# A minibinder for a Leptospira cupin domain-containing protein

The starting design was a 79-residue helical minibinder that lay with its first two helices against a cupin domain-containing protein from Leptospira. All structures and binding outcomes here were computed; none was measured.

Target sequence: MKLKSKEYLFEKDYGVWATRINNLFSELNQAPFEMAITKISCGETIKKHNHDESEIFILFQGSRLSASINNQTLVLNNGDMIYTDPHEFHEFTNNETEECILFSIWWKQT

Starting design: VSPEKVEEVRQLLVMEFRIMHRYGFRKPEDIQLFVEGYSLFLMDEQGMTEEQIEKAVEEAMAIVEEEIRRSGGHHHHHH

In silico complex, binder last:
């Protein structure tokens, strides 16, 4: 396989650094979903927002990531997965010193 | 990466494939696109080798395909 790592171009998105995998693998644009990697440093927050897509979030690095889904609070640890329905507000805050790496995939329901 | 990390990823893949099937992402080409994109993340950001990823993906797909086959055939015989 000839997948060679290129440095991801991370951009500021909702207050944190994120990159869409579609930017590095354009064939993914044909899929009915999109995927992203988000890095959340100590003290940073993915700003509260919503959208019309369903989304899955998986915490791959870090621990005790604070999440708020429609004002319900919960804590994610490494390996935890959550799902948000369309239009649910979501916000994530890293209060720990270790950087969190959050993987997400989202799609429009039909 | 460690065998423990590979097992964690395999378990996550099982859940991810279940969700994809539930929400209608059942075409082989869509699943393959997911696997390729996810593999890029796993290699570049999580340090997994191609071999570790192939094993985790193959095992997770087999589990979910069996689950789908069992549920799809379960009810038409007796109810």
């Amino acid at each position: 396989m000839k997948l060679k790592s290129k440095e991801y171009l991370f951009e500021k998105d909702y207050g944190v650094w994120a990159t869409r995998i579609n930017n590095l693998f354009s064939e993914l644009n044909q899929a009915p979903f999109e995927m992203a990697i988000t890095k959340i440093s100590c003290g940073e927050t993915i700003k509260k927002h919503n959208h019309d897509e369903s989304e899955i979030f998986i915490l791959f690095q870090g621990s005790r990531l604070s999440a708020s889904i429609n004002n319900q609070t919960l804590v994610l640890n490494n390996g935890d997965m959550i799902y948000t329905d369309p239009h649910e507000f979501h916000e994530f805050t890293n209060n720990e010193t270790e950087e969190c790496i959050l993987f997400s995939i989202w799609w429009k329901q039909t | 990466v460690s065998p423990e990390k590979v097992e964690e990823v395999r378990q996550l893949l099982v859940m991810e494939f279940r969700i994809m099937h539930r929400y209608g992402f059942r075409k082989p080409e869509d699943i393959q696109l997911f696997v390729e994109g996810y593999s890029l993340f796993l290699m570049d950001e999580q340090g997994m080798t191609e071999e570790q990823i192939e094993k985790a993906v193959e095992e997770a797909m087999a589990i979910v395909e069996e689950e789908i086959r069992r549920s799809g055939g379960h009810h038409h015989h007796h109810h």

The binder's first helix ran along target strand residues Ile56, Ile58, Met81 and Tyr83. The following loop met the target's Phe33 and Trp107, and the second helix reached from its Phe60 and Phe103 to its N-terminal loop.

## Round 1: V9P/Y23L/E36A

With V9P/Y23L/E36A in place, the binder was predicted to fall far short of the starting design. No reliable pose emerged. In the first helix, Tyr23 had hydrogen-bonded to target Tyr83, which leucine cannot do, and proline at the peripheral position 9 may have distorted the backbone. Second-helix Glu36 had rested on target Phe25.

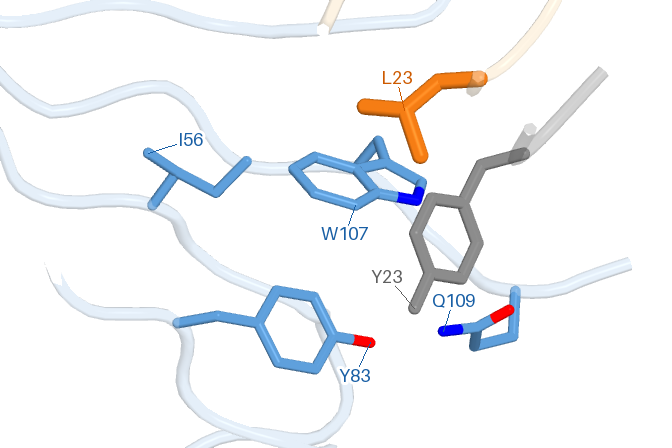
Y23L near target Ile56, Tyr83, Trp107 and Gln109, with the old side chain gray, the new one orange and target residues blue. Throughout, dashed lines are the polar contacts of just the one model drawn; some don't hold up in repeat predictions, and the text doesn't count them.

## Round 2: L12I/L42S

The L12I/L42S variant was modelled as a far weaker binder than the starting design. It too could not be placed confidently. The leucines, one from each helix, had both touched target Phe60, and Leu12 also met target Ile58. Serine offers little nonpolar surface, and beta-branched isoleucine suits helices less well, so either could have hurt.

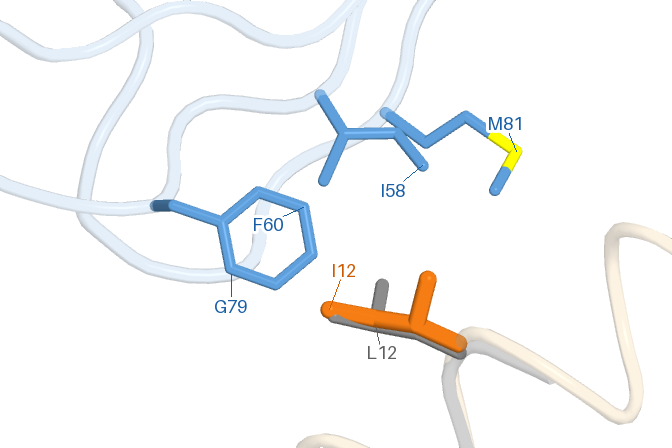
L12I, laid onto the earlier design's pose, near target Ile58, Phe60 and Met81.

## Round 3: Y23H/L40V

The predicted effect of Y23H/L40V on binding was strongly favorable. His23 kept tyrosine's hydrogen bond to target Tyr83 and its packing on Trp107, and added a bond to Gln109, suggesting that a compact polar ring suited the site. In the second helix, Val40 settled against target Leu3 and Phe25, replacing leucine's contact with Leu24 and backbone bond to Tyr8. Both swaps were carried forward.

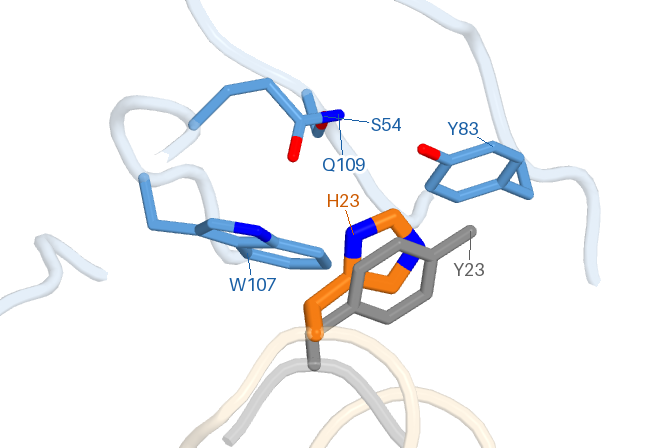
Y23H near target Tyr83, Trp107 and Gln109.

## Round 4: M15W/H23L

With M15W/H23L, the binder was expected to perform far below the best design so far. Again there was no dependable pose. Leucine removed the polar ring at 23, while bulky tryptophan may have crowded the spot where first-helix Met15 had met target Met81.

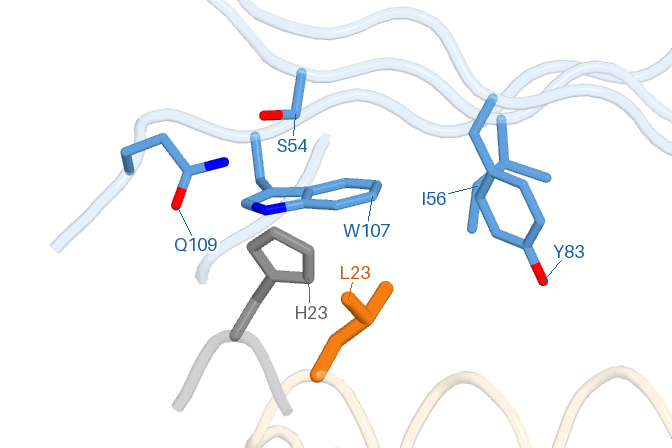
H23L near target Tyr83, Trp107 and Gln109.

## Round 5: E8H/L42V

The E8H/L42V variant was a much weaker predicted binder than the best design so far. His8 leaned on target Gly79, which glutamate had only grazed, and Val42 still reached target Phe60. Binder Ile19 lost target Trp107 and binder Glu45 lost target Tyr8, but these shifts hardly explained so large a drop.

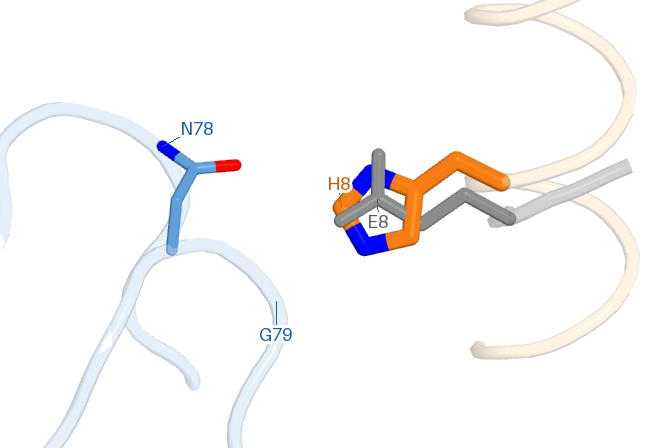
E8H near target Asn78 and Gly79.

## Round 6: Y38F/E45F

The computed effect of Y38F/E45F on binding was favorable. Both positions lay in the second helix. Phe38 kept tyrosine's contacts with target Phe60 and Phe103. Phe45 gave up glutamate's salt bridge to target Lys39 but stayed on Tyr8 and gained Phe10 and Ile37, so covering this nonpolar patch plausibly outweighed the charge pair. Both swaps were kept.

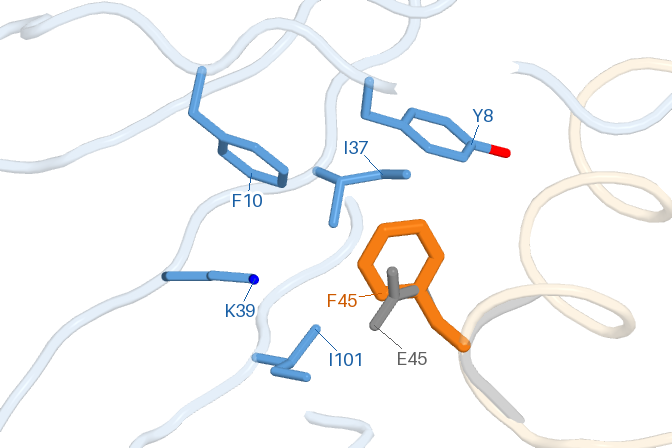
E45F near target Tyr8, Phe10, Ile37 and Lys39.

## Round 7: E16Q/I19R/V40P

Carrying E16Q/I19R/V40P, the binder was predicted to trail the best design so far by a wide margin. Gln16, like glutamate, only skimmed the target strands. Arg19 brought charge against target Ile56 and exchanged Trp107 for Tyr83. Pro40 retained valine's partners but may have strained the second helix.

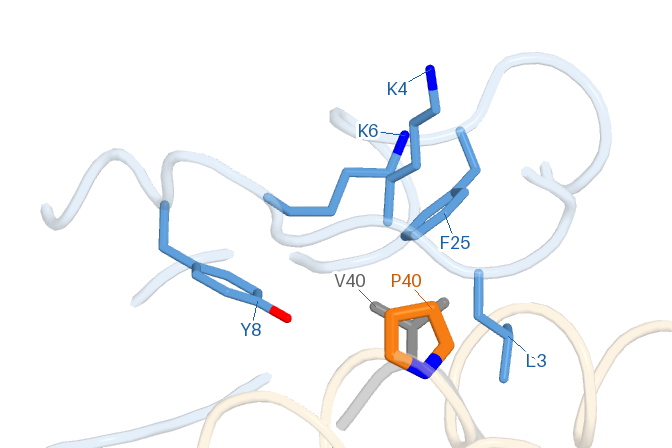
V40P near target Leu3, Tyr8 and Phe25.

## Round 8: L33F/M43I

The L33F/M43I variant was modelled as a weaker binder than the best design so far. Phe33 in the second helix added target Gln30 and Phe33 to leucine's partners, Leu28 and Ala31, while Ile43 lost methionine's faint contact with target Leu3. Binder Glu36 ended up near target Glu27, and repulsion may have contributed.

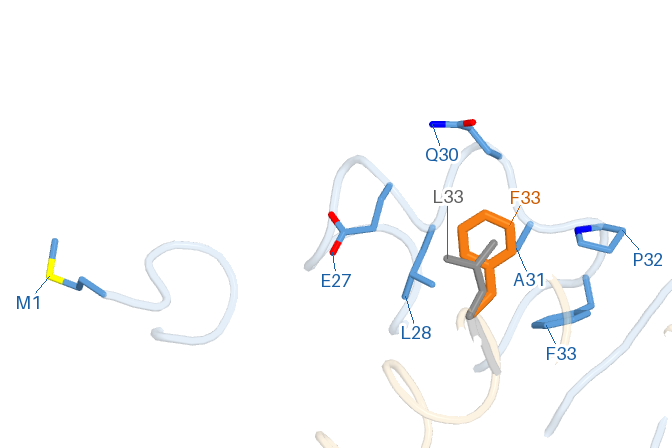
L33F near target Glu27, Leu28, Gln30, Ala31 and Phe33.

## Round 9: F25Y/L33I

The predicted effect of F25Y/L33I on binding was strongly unfavorable. In the binder's loop, Tyr25 bonded to the backbone of target Lys108 but left target Phe33, which Ile33 now touched. Binder Asp30 and Phe34 lost target Pro32 and Phe103, respectively. New hydrogen bonds apparently did not compensate for the disturbed packing.

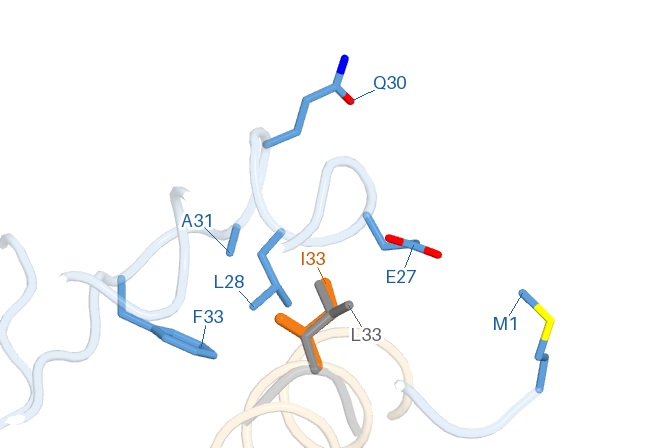
L33I near target Leu28, Ala31 and Phe33.

## Round 10: E8Q/D44I

With E8Q/D44I in place, the binder was expected to underperform the best design so far. Gln8 gained a hydrogen bond to target Asn78. Second-helix Asp44, however, had bonded to target Ser5 and Tyr8, and isoleucine merely touched Leu3. Losing that polar anchor was the likelier cost.

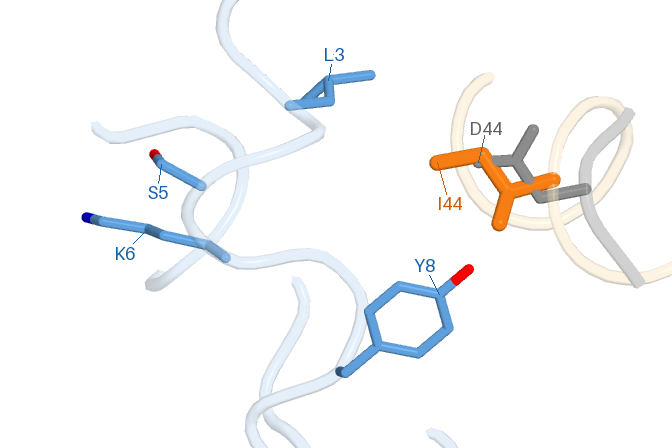
D44I near target Leu3, Ser5 and Tyr8.

## Round 11: K5Y/L12Y

The K5Y/L12Y variant was computed to bind far more weakly than the best design so far. Tyr5 stayed peripheral, as lysine had been. Tyr12 bonded to the backbone of target Gly79 but abandoned Ile58 and Met81, and binder Leu42 lost target Phe60. The ring may have been too large for this site.

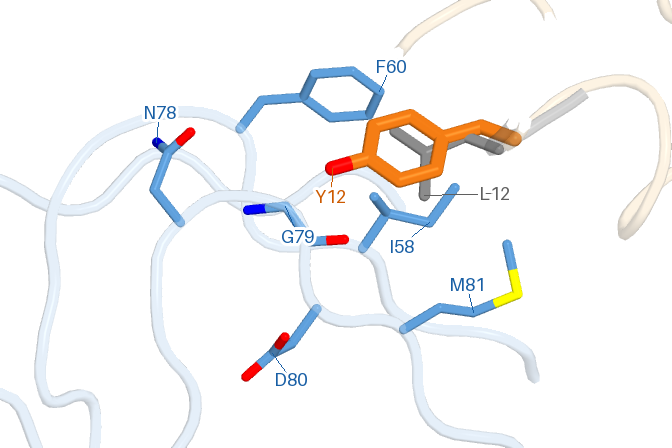
L12Y near target Ile58, Phe60, Gly79 and Met81.

## Round 12: E16Q/D44A

The modelled effect of E16Q/D44A on binding was heavily unfavorable. Gln16 again made little contact. Ala44 still touched target Tyr8 but could bond to neither it nor Ser5, further suggesting that the aspartate's polar group mattered.

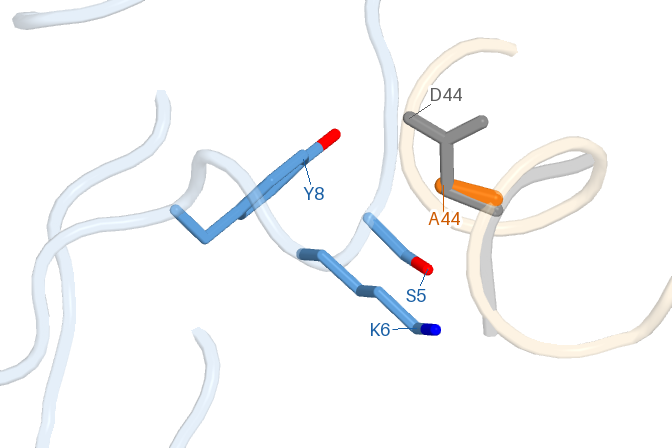
D44A near target Ser5 and Tyr8.

## Round 13: L12N/E16M/M20F

With L12N/E16M/M20F, the binder was predicted to outperform the best design so far. Along the first helix, Asn12 kept target Ile58 and Met81 while releasing Phe60. Met16 lay against target Ile56, Ile58 and Met81, which glutamate had only brushed. Phe20 met target Ile56, Ile105 and Trp107, whereas methionine had touched Phe33.

Fuller nonpolar coverage of the strands probably helped, although no swap was tested alone and binder His23 lost its bond to target Gln109. All three were carried forward.

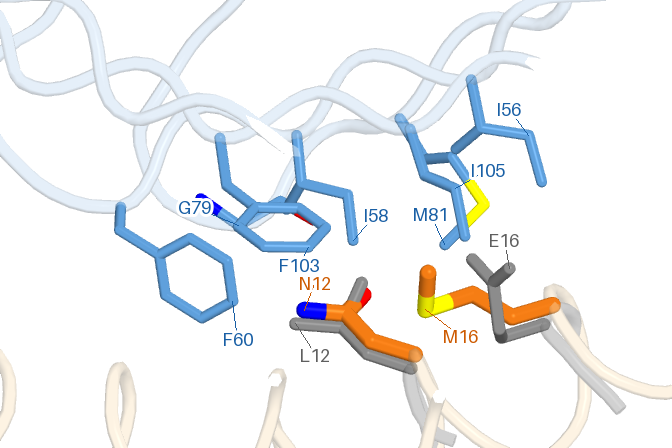
L12N and E16M near target Ile56, Ile58, Phe60 and Met81.

## Round 14: E8T/M43W

The E8T/M43W variant was about level with the best design so far in predicted binding. Thr8 drew back from target Gly79. Trp43 reached target Leu3 and Lys4, where methionine had done little, but binder Val40 lost Leu3. These changes at the rim may have cancelled out, and neither swap was kept.

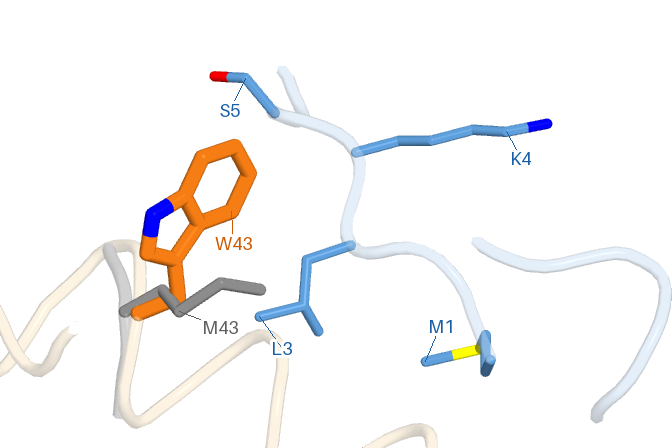
M43W near target Met1, Leu3 and Lys4.

## Round 15: I19K/F25G/Q46M

The expected effect of I19K/F25G/Q46M on binding was strongly unfavorable. Lys19 lost target Trp107, as arginine had, and Gly25 gave up the loop's packing on target Phe33, Ile105 and Trp107. Met46 simply kept glutamine's contact with target Phe60. Uncovering the target's tryptophan was a plausible cause.

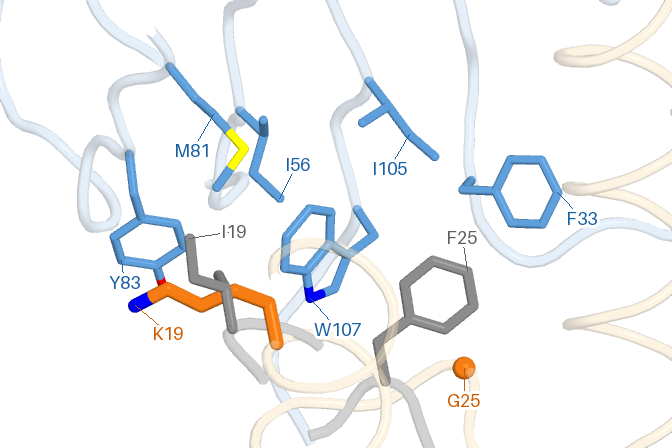
I19K and F25G near target Phe33, Ile56, Tyr83, Ile105 and Trp107.

## Round 16: F20H/F34L/G37L

With F20H/F34L/G37L in place, the binder was predicted to fall below the best design so far. In the second helix, Leu34 kept phenylalanine's partners, and Leu37 filled space beside target Ile21, Phe25, Leu28, Phe33 and Met35. His20, though, lost target Ile56 and Ile105, binder Met16 lost target Ile58 and Met81, and binder His23 lost its bond to target Tyr83. The first helix's losses seemingly outweighed the added packing.

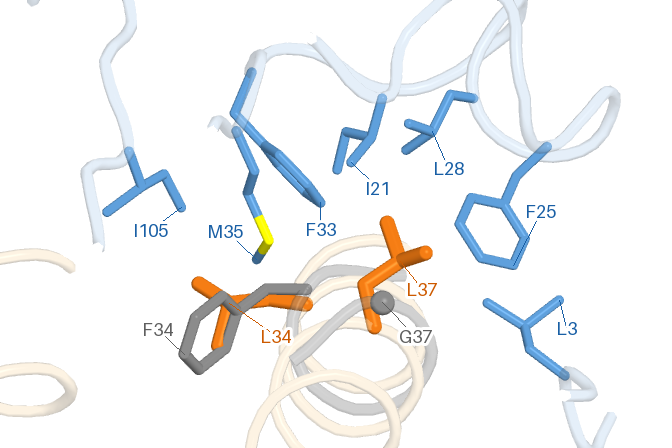
G37L and F34L near target Ile21, Phe25, Leu28, Phe33, Met35 and Ile105.

## The final design

The best design came from round 13 and carried L12N/E16M/M20F/Y23H/Y38F/L40V/E45F. It was predicted to bind far better than the start, with a confidently modelled interface.

Final sequence: VSPEKVEEVRQNLVMMFRIFHRHGFRKPEDIQLFVEGFSVFLMDFQGMTEEQIEKAVEEAMAIVEEEIRRSGGHHHHHH

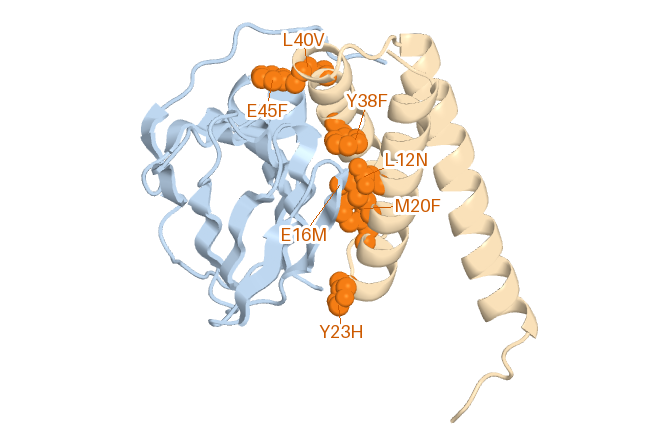
The whole final complex, with the target pale blue, the binder pale orange and side chains that differ from the start as orange spheres.

## What the target wants

The predictions favored broad nonpolar coverage. Binder Met16, Ile19, Phe20 and Phe25 covered the target surface around Ile56, Ile105 and Trp107. Binder Phe38, Phe41 and Leu42 gathered at target Phe60, with binder Phe34 on target Met35 and Ile105, and binder Phe45 on target Tyr8, Phe10 and Ile37. They also favored polar anchors: histidine at binder position 23 for target Tyr83, and aspartate at 44 for target Ser5 and Tyr8.

The predictions argued against helical prolines, positive charge at binder position 19, nonpolar replacements at 23 or 44, tyrosine at 12, and replacing binder Phe25, Leu33 or Leu42. Because swaps always came in groups, these preferences remained inferences, but extra contacts alone did not ensure better predicted binding.